Side-chain swaps in a minibinder against a Fastidiosibacteraceae ubiquinone-binding protein

Target, a ubiquinone-binding protein from Fastidiosibacteraceae, or one domain of it: MTTIHRTALVEYSAKEMYDLVNDIDKYPQFLPMCQAVEVHMHTETEAEATLKIAKGGVKIDFGTHNDMIPNKEIKIRLIKGPFKRLLGVWHFIPLNDKACKVTLDLEFEFSSKVMALALGVVFNTLANTMLDAFCKRAKTVYGAEAV

Starting binder, 68 residues: DEIDYDLSRDPRDQERLRRRIQRELRRYIRELARQGGSEENQKLIEFLQILLNAYQDEDFWRFLMAMQ

Predicted structure:
């Protein structure tokens, strides 16, 4: 069992950051190695998608099911992919109406030691940069203010 | 059994890890091939060969190391 915990304090509201993470169609525009996303279903409280991760000759598809509490939480579980188990949780905690604390917790397990070594290096690298990528994306999407 | 994914920034340590991954992938592919041709094993072998090719690709490796 491997766990990843990342946190950031950002000058964007919990709604703004939740909307960025929940807008899964846009992931290929800014997430490293994310080549495409196929959205199968997306309601206010549930989503299912296939994330197509690719670089060079490597192609890895992740089928995910998301359960959401609007503006507060996105739970992600694996429905297909190269893991024995994967669970992720985003939390968006208001500090005030213009700032929030964003946390990402991931738990994952591979079916073999070789997979944990080889695929785990790829996944851990991508997972550790995800929160930073969203923080940078927020500036592109919301940060039109002059100061 | 836990693997520490906090990777060294030393290029010599990185290259040792890369070579270890390649050796372990080759070994596992051979082991699965000896076990026989279940559909599950064949799909896994195909995936492992893709990973092995990726770890042999210099651009892929440098991309991963740059991301950390």
């Amino acid at each position: 069992m491997t766990t990843i915990h990342r946190t950031a304090l950002v000058e964007y509201s919990a709604k703004e950051m939740y909307d960025l993470v929940n807008d899964i169609d846009k992931y290929p525009q800014f997430l490293p190695m994310c080549q495409a996303v196929e959205v199968h279903m997306h309601t206010e409280t549930e989503a299912e998608a296939t994330l197509k991760i690719a670089k060079g000759g490597v192609k890895i598809d992740f089928g995910t099911h998301n359960d959401m509490i609007p503006n507060k939480e996105i739970k992600i579980r694996l429905i297909k992919g190269p893991f024995k188990r994967l669970l992720g949780v985003w939390h968006f905690i208001p500090l005030n109406d213009k700032a929030c604390k964003v946390t990402l917790d991931l738990e994952f397990e591979f079916s073999s030691k070789v997979m944990a070594l080889a695929l785990g290096v790829v996944f851990n690298t991508l997972a550790n940069t995800m929160l930073d990528a969203f923080c940078k994306r927020a500036k592109t999407v919301y940060g039109a203010e002059a100061v | 059994d836990e693997i520490d994914y906090d990777l060294s920034r030393d290029p010599r340590d990185q290259e040792r890890l890369r070579r270890r991954i390649q050796r372990e992938l080759r070994r596992y592919i051979r082991e699965l091939a000896r076990q026989g041709g279940s559909e599950e094993n064949q799909k896994l072998i195909e995936f492992l060969q893709i990973l092995l090719n990726a770890y042999q690709d210099e651009d892929f490796w440098r991309f991963l190391m740059a991301m950390q």

The site centres on a largely nonpolar helical stretch of the target, Val114 to Thr125, with target Pro32, Met33, Lys55 and Val58 alongside. The binder meets it with three helices and an N-terminal loop. All structures and binding outcomes here are computed predictions, not measurements. Each variant is compared with the parent, the best design at that point, and residues belong to the binder unless marked as the target's.

The first variant has arginine in place of Tyr28, and the predicted verdict is an equivalent binder. In helix 1, tyrosine rests against target Ser112 and Val114, while arginine keeps only the valine contact. The ring appears dispensable, and the parent stays.

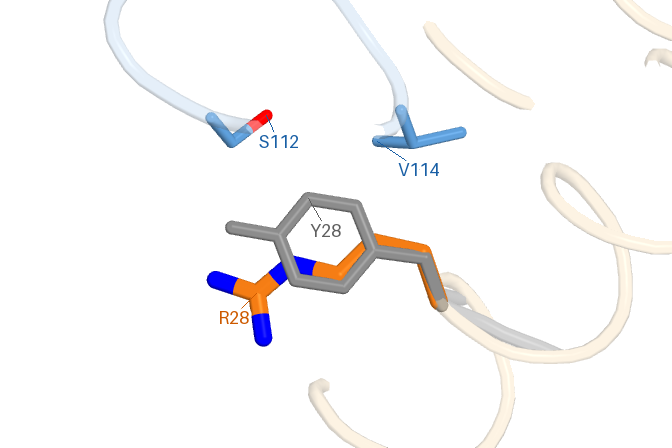
Arginine in place of Tyr28 near target Ser112 and Val114, with the old side chain gray, the new one orange and target residues blue. In every panel, a dashed line is a polar contact in that particular model; the text goes by what most predictions agree on, which may be fewer bonds.

With valine in place of Phe60, predicted engagement of the target wanes. Phenylalanine reaches from helix 3 to target Lys55, Val58 and Val122, whereas valine only grazes target Gly56. It is probably too short to span this patch.

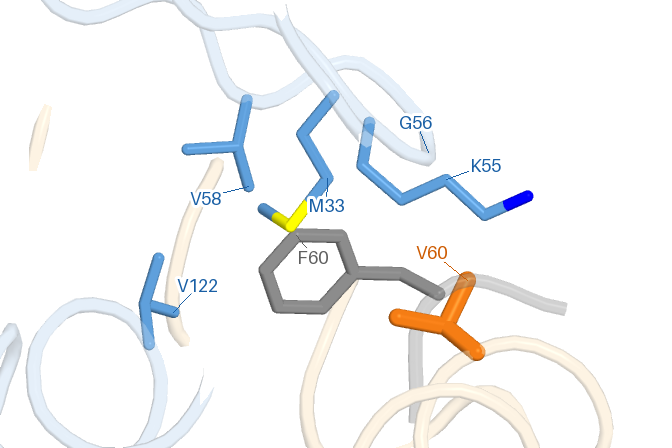
Valine in place of Phe60, with target Lys55, Gly56, Val58 and Val122.

The variant with leucine in place of Ile21 is modelled as a compromised binder. This helix 1 position keeps its contacts with target Leu117 and Ala118 and adds target Val121, so the contacts do not explain the decline.

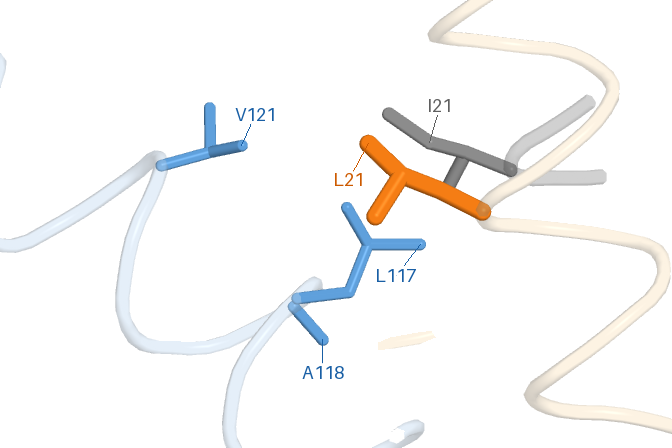
Leucine in place of Ile21, with target Leu117, Ala118 and Val121.

Two swaps are made together: phenylalanine in place of Tyr5 and leucine in place of Met67. The computed outcome for binding is no change. In the loop, position 5 loses target Phe108 and Val121 and trades a hydrogen bond to the target Ala116 backbone for one from its own backbone to target Asn124. In helix 3, leucine touches target Pro32 and Thr125 as methionine does. Neither swap is kept.

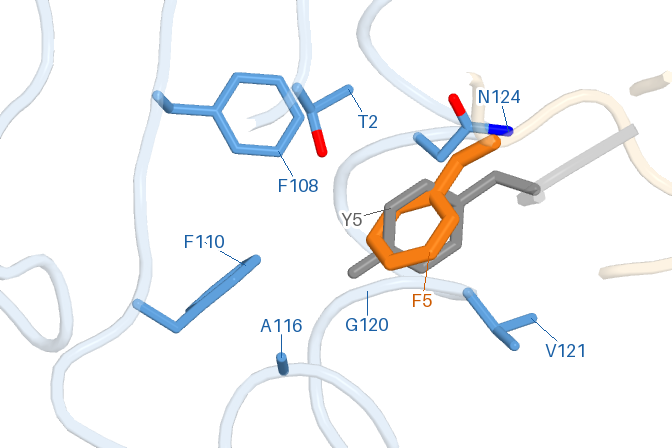
Phenylalanine in place of Tyr5, with target Phe108, Ala116, Val121 and Asn124.

With glutamate in place of Phe63, predicted binding goes up. Phenylalanine in helix 3 lies against target Met33 and Lys55. Glutamate stays against the lysine and forms a salt bridge with it, while Met67 picks up target Met33 and Leu64 gains target Val121. The charge pairing and the added packing may both contribute. This variant becomes the parent.

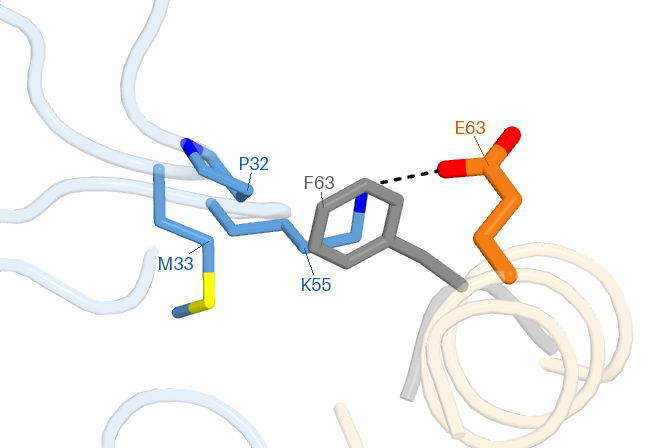
Glutamate in place of Phe63, with target Pro32, Met33 and Lys55.

In the modelled complex, the variant with glutamine in place of Tyr5 binds far less favorably than the parent. Tyrosine covers target Ala116, Gly120, Val121 and Asn124 and hydrogen-bonds to the target backbone. With glutamine the binder shifts, and the residue merely brushes target Arg6. A flexible polar side chain seems unable to anchor the loop as a ring does.

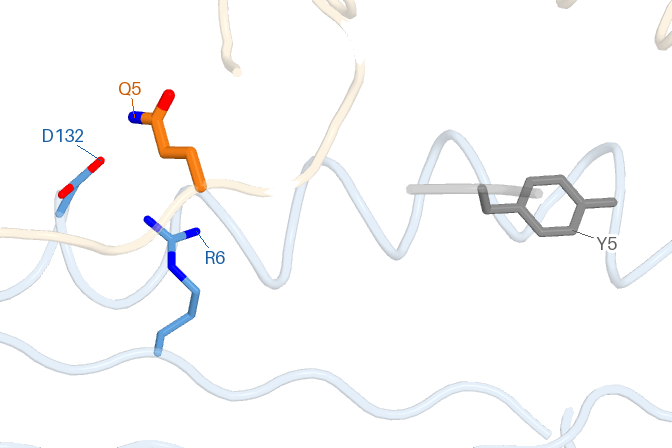
Glutamine in place of Tyr5, with the parent laid onto the new pose near target Arg6 and Asp132.

For tyrosine in place of Phe60 with arginine in place of Glu63, the predicted verdict is a severely impaired binder. Tyrosine hydrogen-bonds to the backbone of target Lys55 but leaves target Val58. Arginine loses the salt bridge and scarcely reaches the lysine. Like charges and lost nonpolar packing are both plausible causes, but the swaps cannot be judged separately.

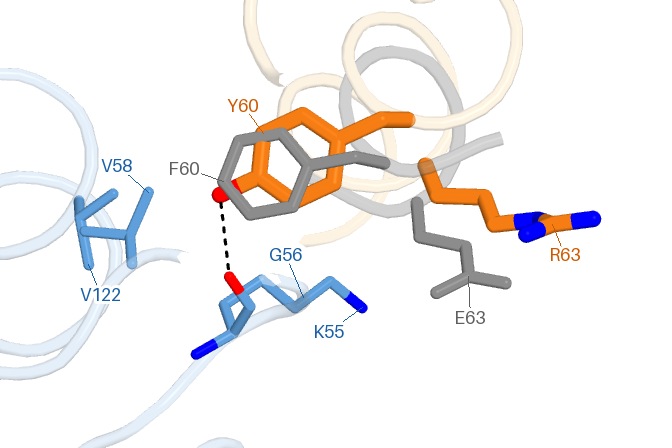
Tyrosine in place of Phe60 and arginine in place of Glu63, with target Lys55, Gly56 and Val58.

With phenylalanine in place of Tyr5 as the only swap, computed engagement persists unchanged. The hydrogen bonds to the backbone of target Ala116 and Leu117 disappear, but the ring still covers target Ala116, Gly120, Val121 and Asn124. Set beside the glutamine result, this suggests that the ring matters more than the hydroxyl. Tyr5 stays.

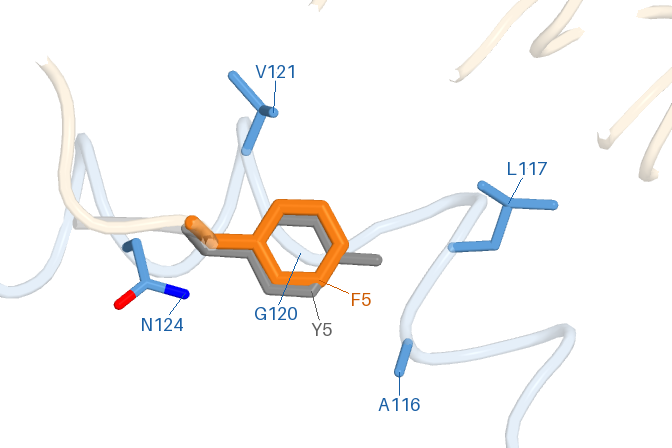
Phenylalanine in place of Tyr5, with target Ala116, Leu117, Gly120, Val121 and Asn124.

The variant with threonine in place of Tyr55 and histidine in place of Trp61 is predicted to be a badly compromised binder. In the parent, Tyr55 of helix 2 hydrogen-bonds to the backbone of target Ala118, and Trp61 of helix 3 leans on target Val121. The variant cannot be placed reliably on the target, so its contacts are unknown. Either large aromatic residue, or both, may be needed.

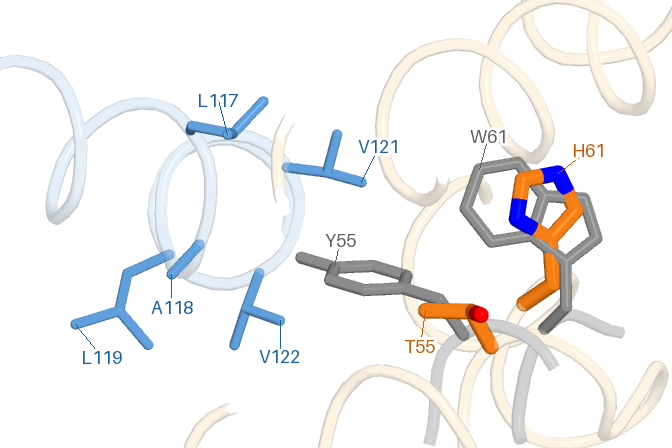
Threonine in place of Tyr55 and histidine in place of Trp61, laid onto the parent's pose near target Ala118 and Val121.

A swap is made in helix 2: methionine in place of Leu51. The predicted outcome for binding is an improvement. Both side chains touch target Val58, Ala118 and Leu119, but Phe47 now also reaches target Ala118, and Ile50 reaches target Gly57. The unbranched, flexible methionine may let the helix settle more closely on this nonpolar surface. The swap is carried forward.

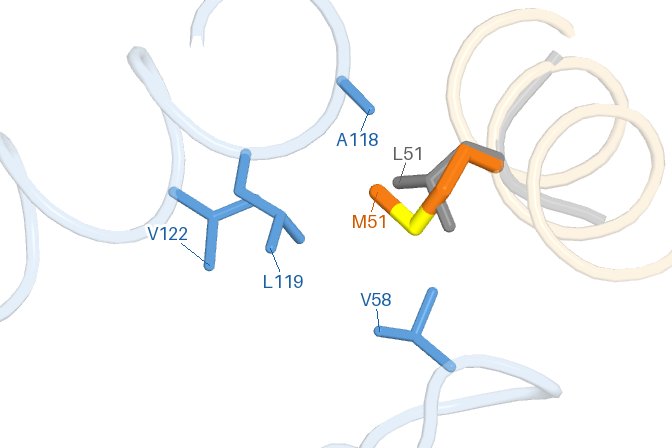
Methionine in place of Leu51, with target Val58, Ala118 and Leu119.

With tryptophan in place of Glu63, expected binding stays put. The salt bridge is lost, but tryptophan lies against target Met33 and Lys55, and Met67 gains target Leu126. Broader packing apparently compensates for the charge pair, so an acid is not the only option here. The parent keeps Glu63.

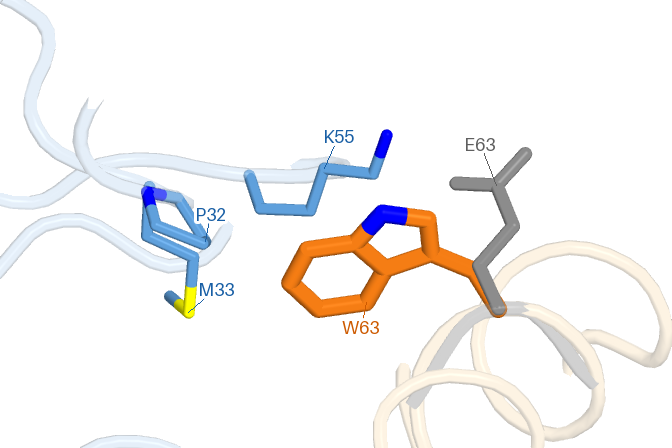
Tryptophan in place of Glu63, with target Pro32, Met33 and Lys55.

Modelled on the current parent, the variant with leucine in place of Ile21 binds about as favorably as that parent. Isoleucine here touches target Leu117 and Val121, and leucine only the valine. The same swap is unfavorable in the starting design, so its effect seems to depend on the surrounding interface. Ile21 stays.

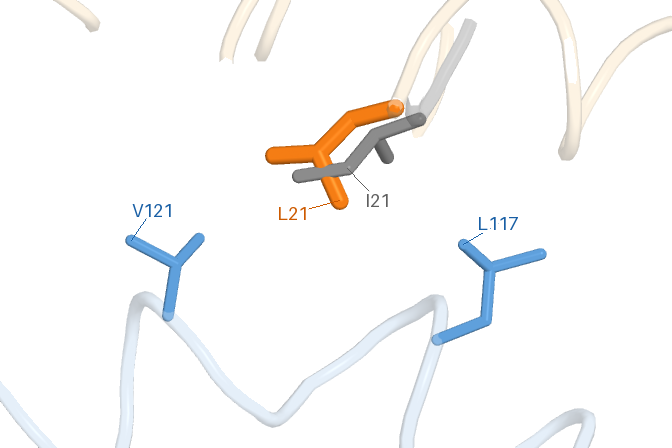
Leucine in place of Ile21, with target Leu117 and Val121.

For tryptophan in place of Tyr55 with lysine in place of Met67, the computed verdict is a greatly impaired binder. Tryptophan preserves the hydrogen bond to the target Ala118 backbone and adds target Val121. Lysine holds target Pro32 but loses target Met33 and Thr125. A charge on this mostly nonpolar patch may be costly, as may the extra bulk at position 55, and neither is isolated.

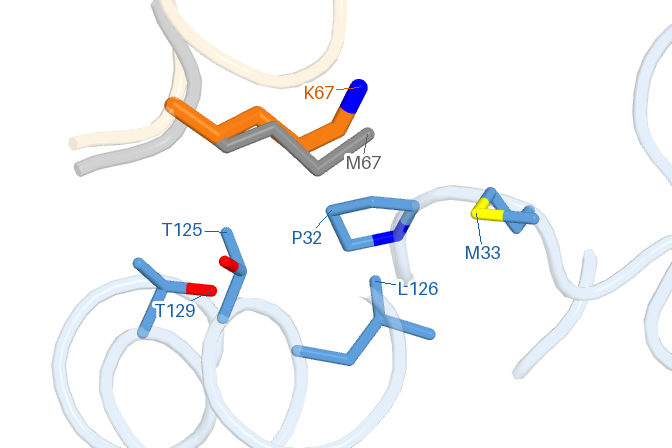
Lysine in place of Met67, with target Pro32, Met33 and Thr125.

With proline in place of Asp6 and tryptophan in place of Tyr28, predicted engagement intensifies. Position 6 has no lasting target contact before or after, and position 28 keeps target Val114 while losing target Leu117. Tyr5 moves its hydrogen bonds from the backbone of target Ala116 and Leu117 to that of target Gly120 and Val121, and Phe60 gains target Val122. Proline may stiffen and reposition the loop, but neither swap can be credited alone. Both enter the parent.

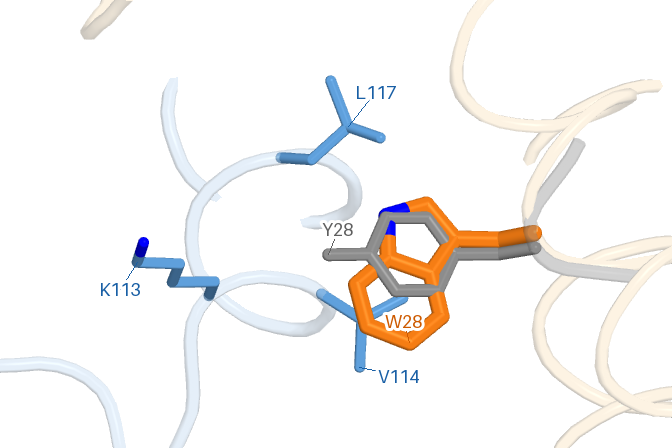
Tryptophan in place of Tyr28, with target Lys113, Val114 and Leu117.

The variant with glutamine in place of Leu48 behaves in the prediction as a weaker binder. Both residues reach from helix 2 to target Val114. Since the contact survives, the likely cost is chemical: a polar amide suits the valine less well than leucine's hydrocarbon does.

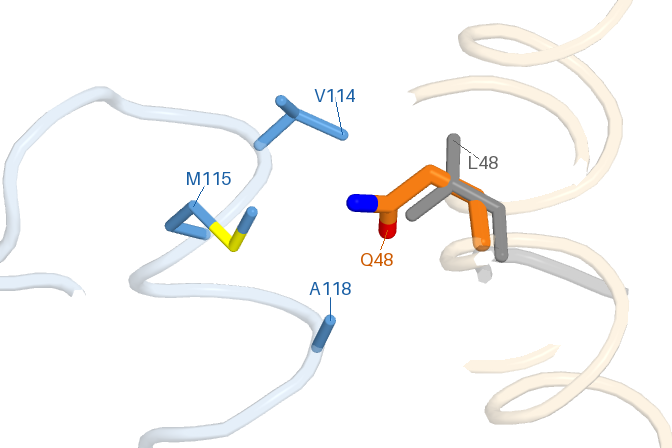
Glutamine in place of Leu48, with target Val114, Met115 and Ala118.

Another helix 2 swap puts threonine in place of Ile50. The expected outcome for binding is no change. Isoleucine sits against target Val58, while the smaller threonine only skims target Gly57 and Val58. This contact seems to contribute little, and the swap is not kept.

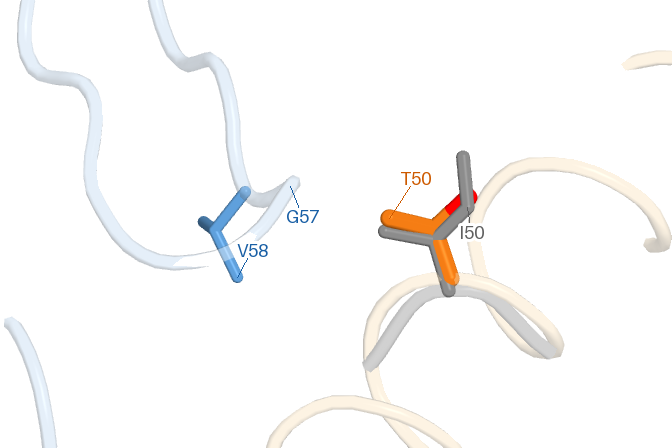
Threonine in place of Ile50, with target Gly57 and Val58.

With histidine in place of Leu48, computed binding goes down. The contact moves from target Val114 to target Met115, while Phe47 loses target Leu119 and Leu25 loses target Leu117, despite some new contacts elsewhere. As with glutamine, a more polar residue appears to suit this position poorly, and Leu48 stays.

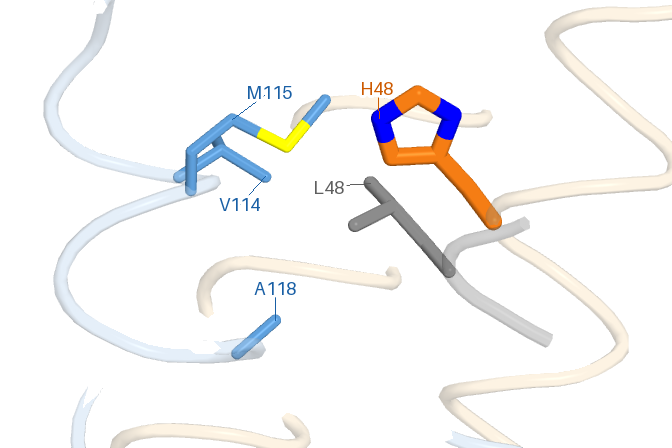
Histidine in place of Leu48, with target Val114, Met115 and Ala118.

In the modelled complex, the variant with methionine in place of Leu44 binds as favorably as the parent. This helix 2 residue keeps target Val114 and adds target Met115. The extra contact brings no evident benefit, and the parent is retained.

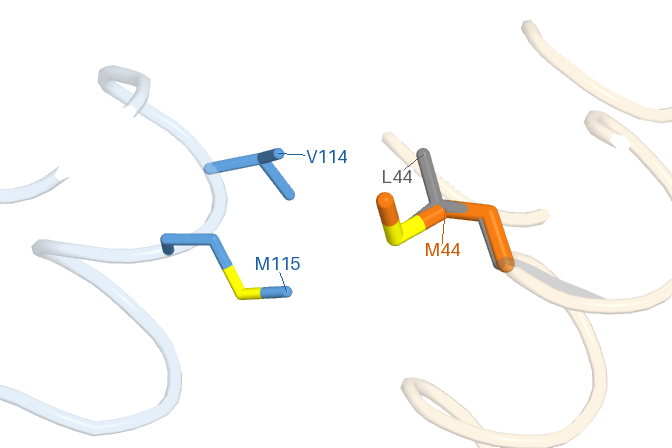
Methionine in place of Leu44, with target Val114 and Met115.

The best design carries proline in place of Asp6, tryptophan in place of Tyr28, methionine in place of Leu51 and glutamate in place of Phe63. It is predicted to bind far better than the starting design, and its interface is modelled with confidence.

Final binder: DEIDYPLSRDPRDQERLRRRIQRELRRWIRELARQGGSEENQKLIEFLQIMLNAYQDEDFWRELMAMQ

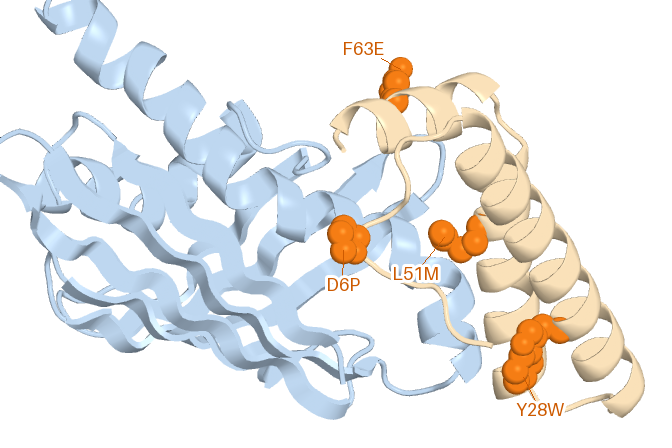
The whole final complex, with the target pale blue, the binder pale orange and the side chains that differ from the start as orange spheres.

The predictions favor a binder that covers the target's Val114 to Val122 stretch with nonpolar side chains. Ile21, Leu25, Phe47 and Leu64 supply part of that cover, with leucine preferred at position 48 and methionine at 51. They also favor an aromatic ring at position 5 over target Gly120 and Val121, and phenylalanine at 60 against target Lys55, Val58 and Val122. At position 63, glutamate pairs with target Lys55, although tryptophan does about as well. Pro6 and Trp28 are favored as a pair, and Tyr55, Trp61 and a nonpolar residue at 67 appear worth keeping, though that evidence also comes only from double swaps. Positions 44 and 50 tolerate the swaps tried.

The predictions disfavor glutamine at position 5, valine at 60, and glutamine or histidine at 48, which suggests avoiding shorter or more polar side chains at these packing sites. Positive charge at 63 or 67 is also suspect, though neither is tested alone.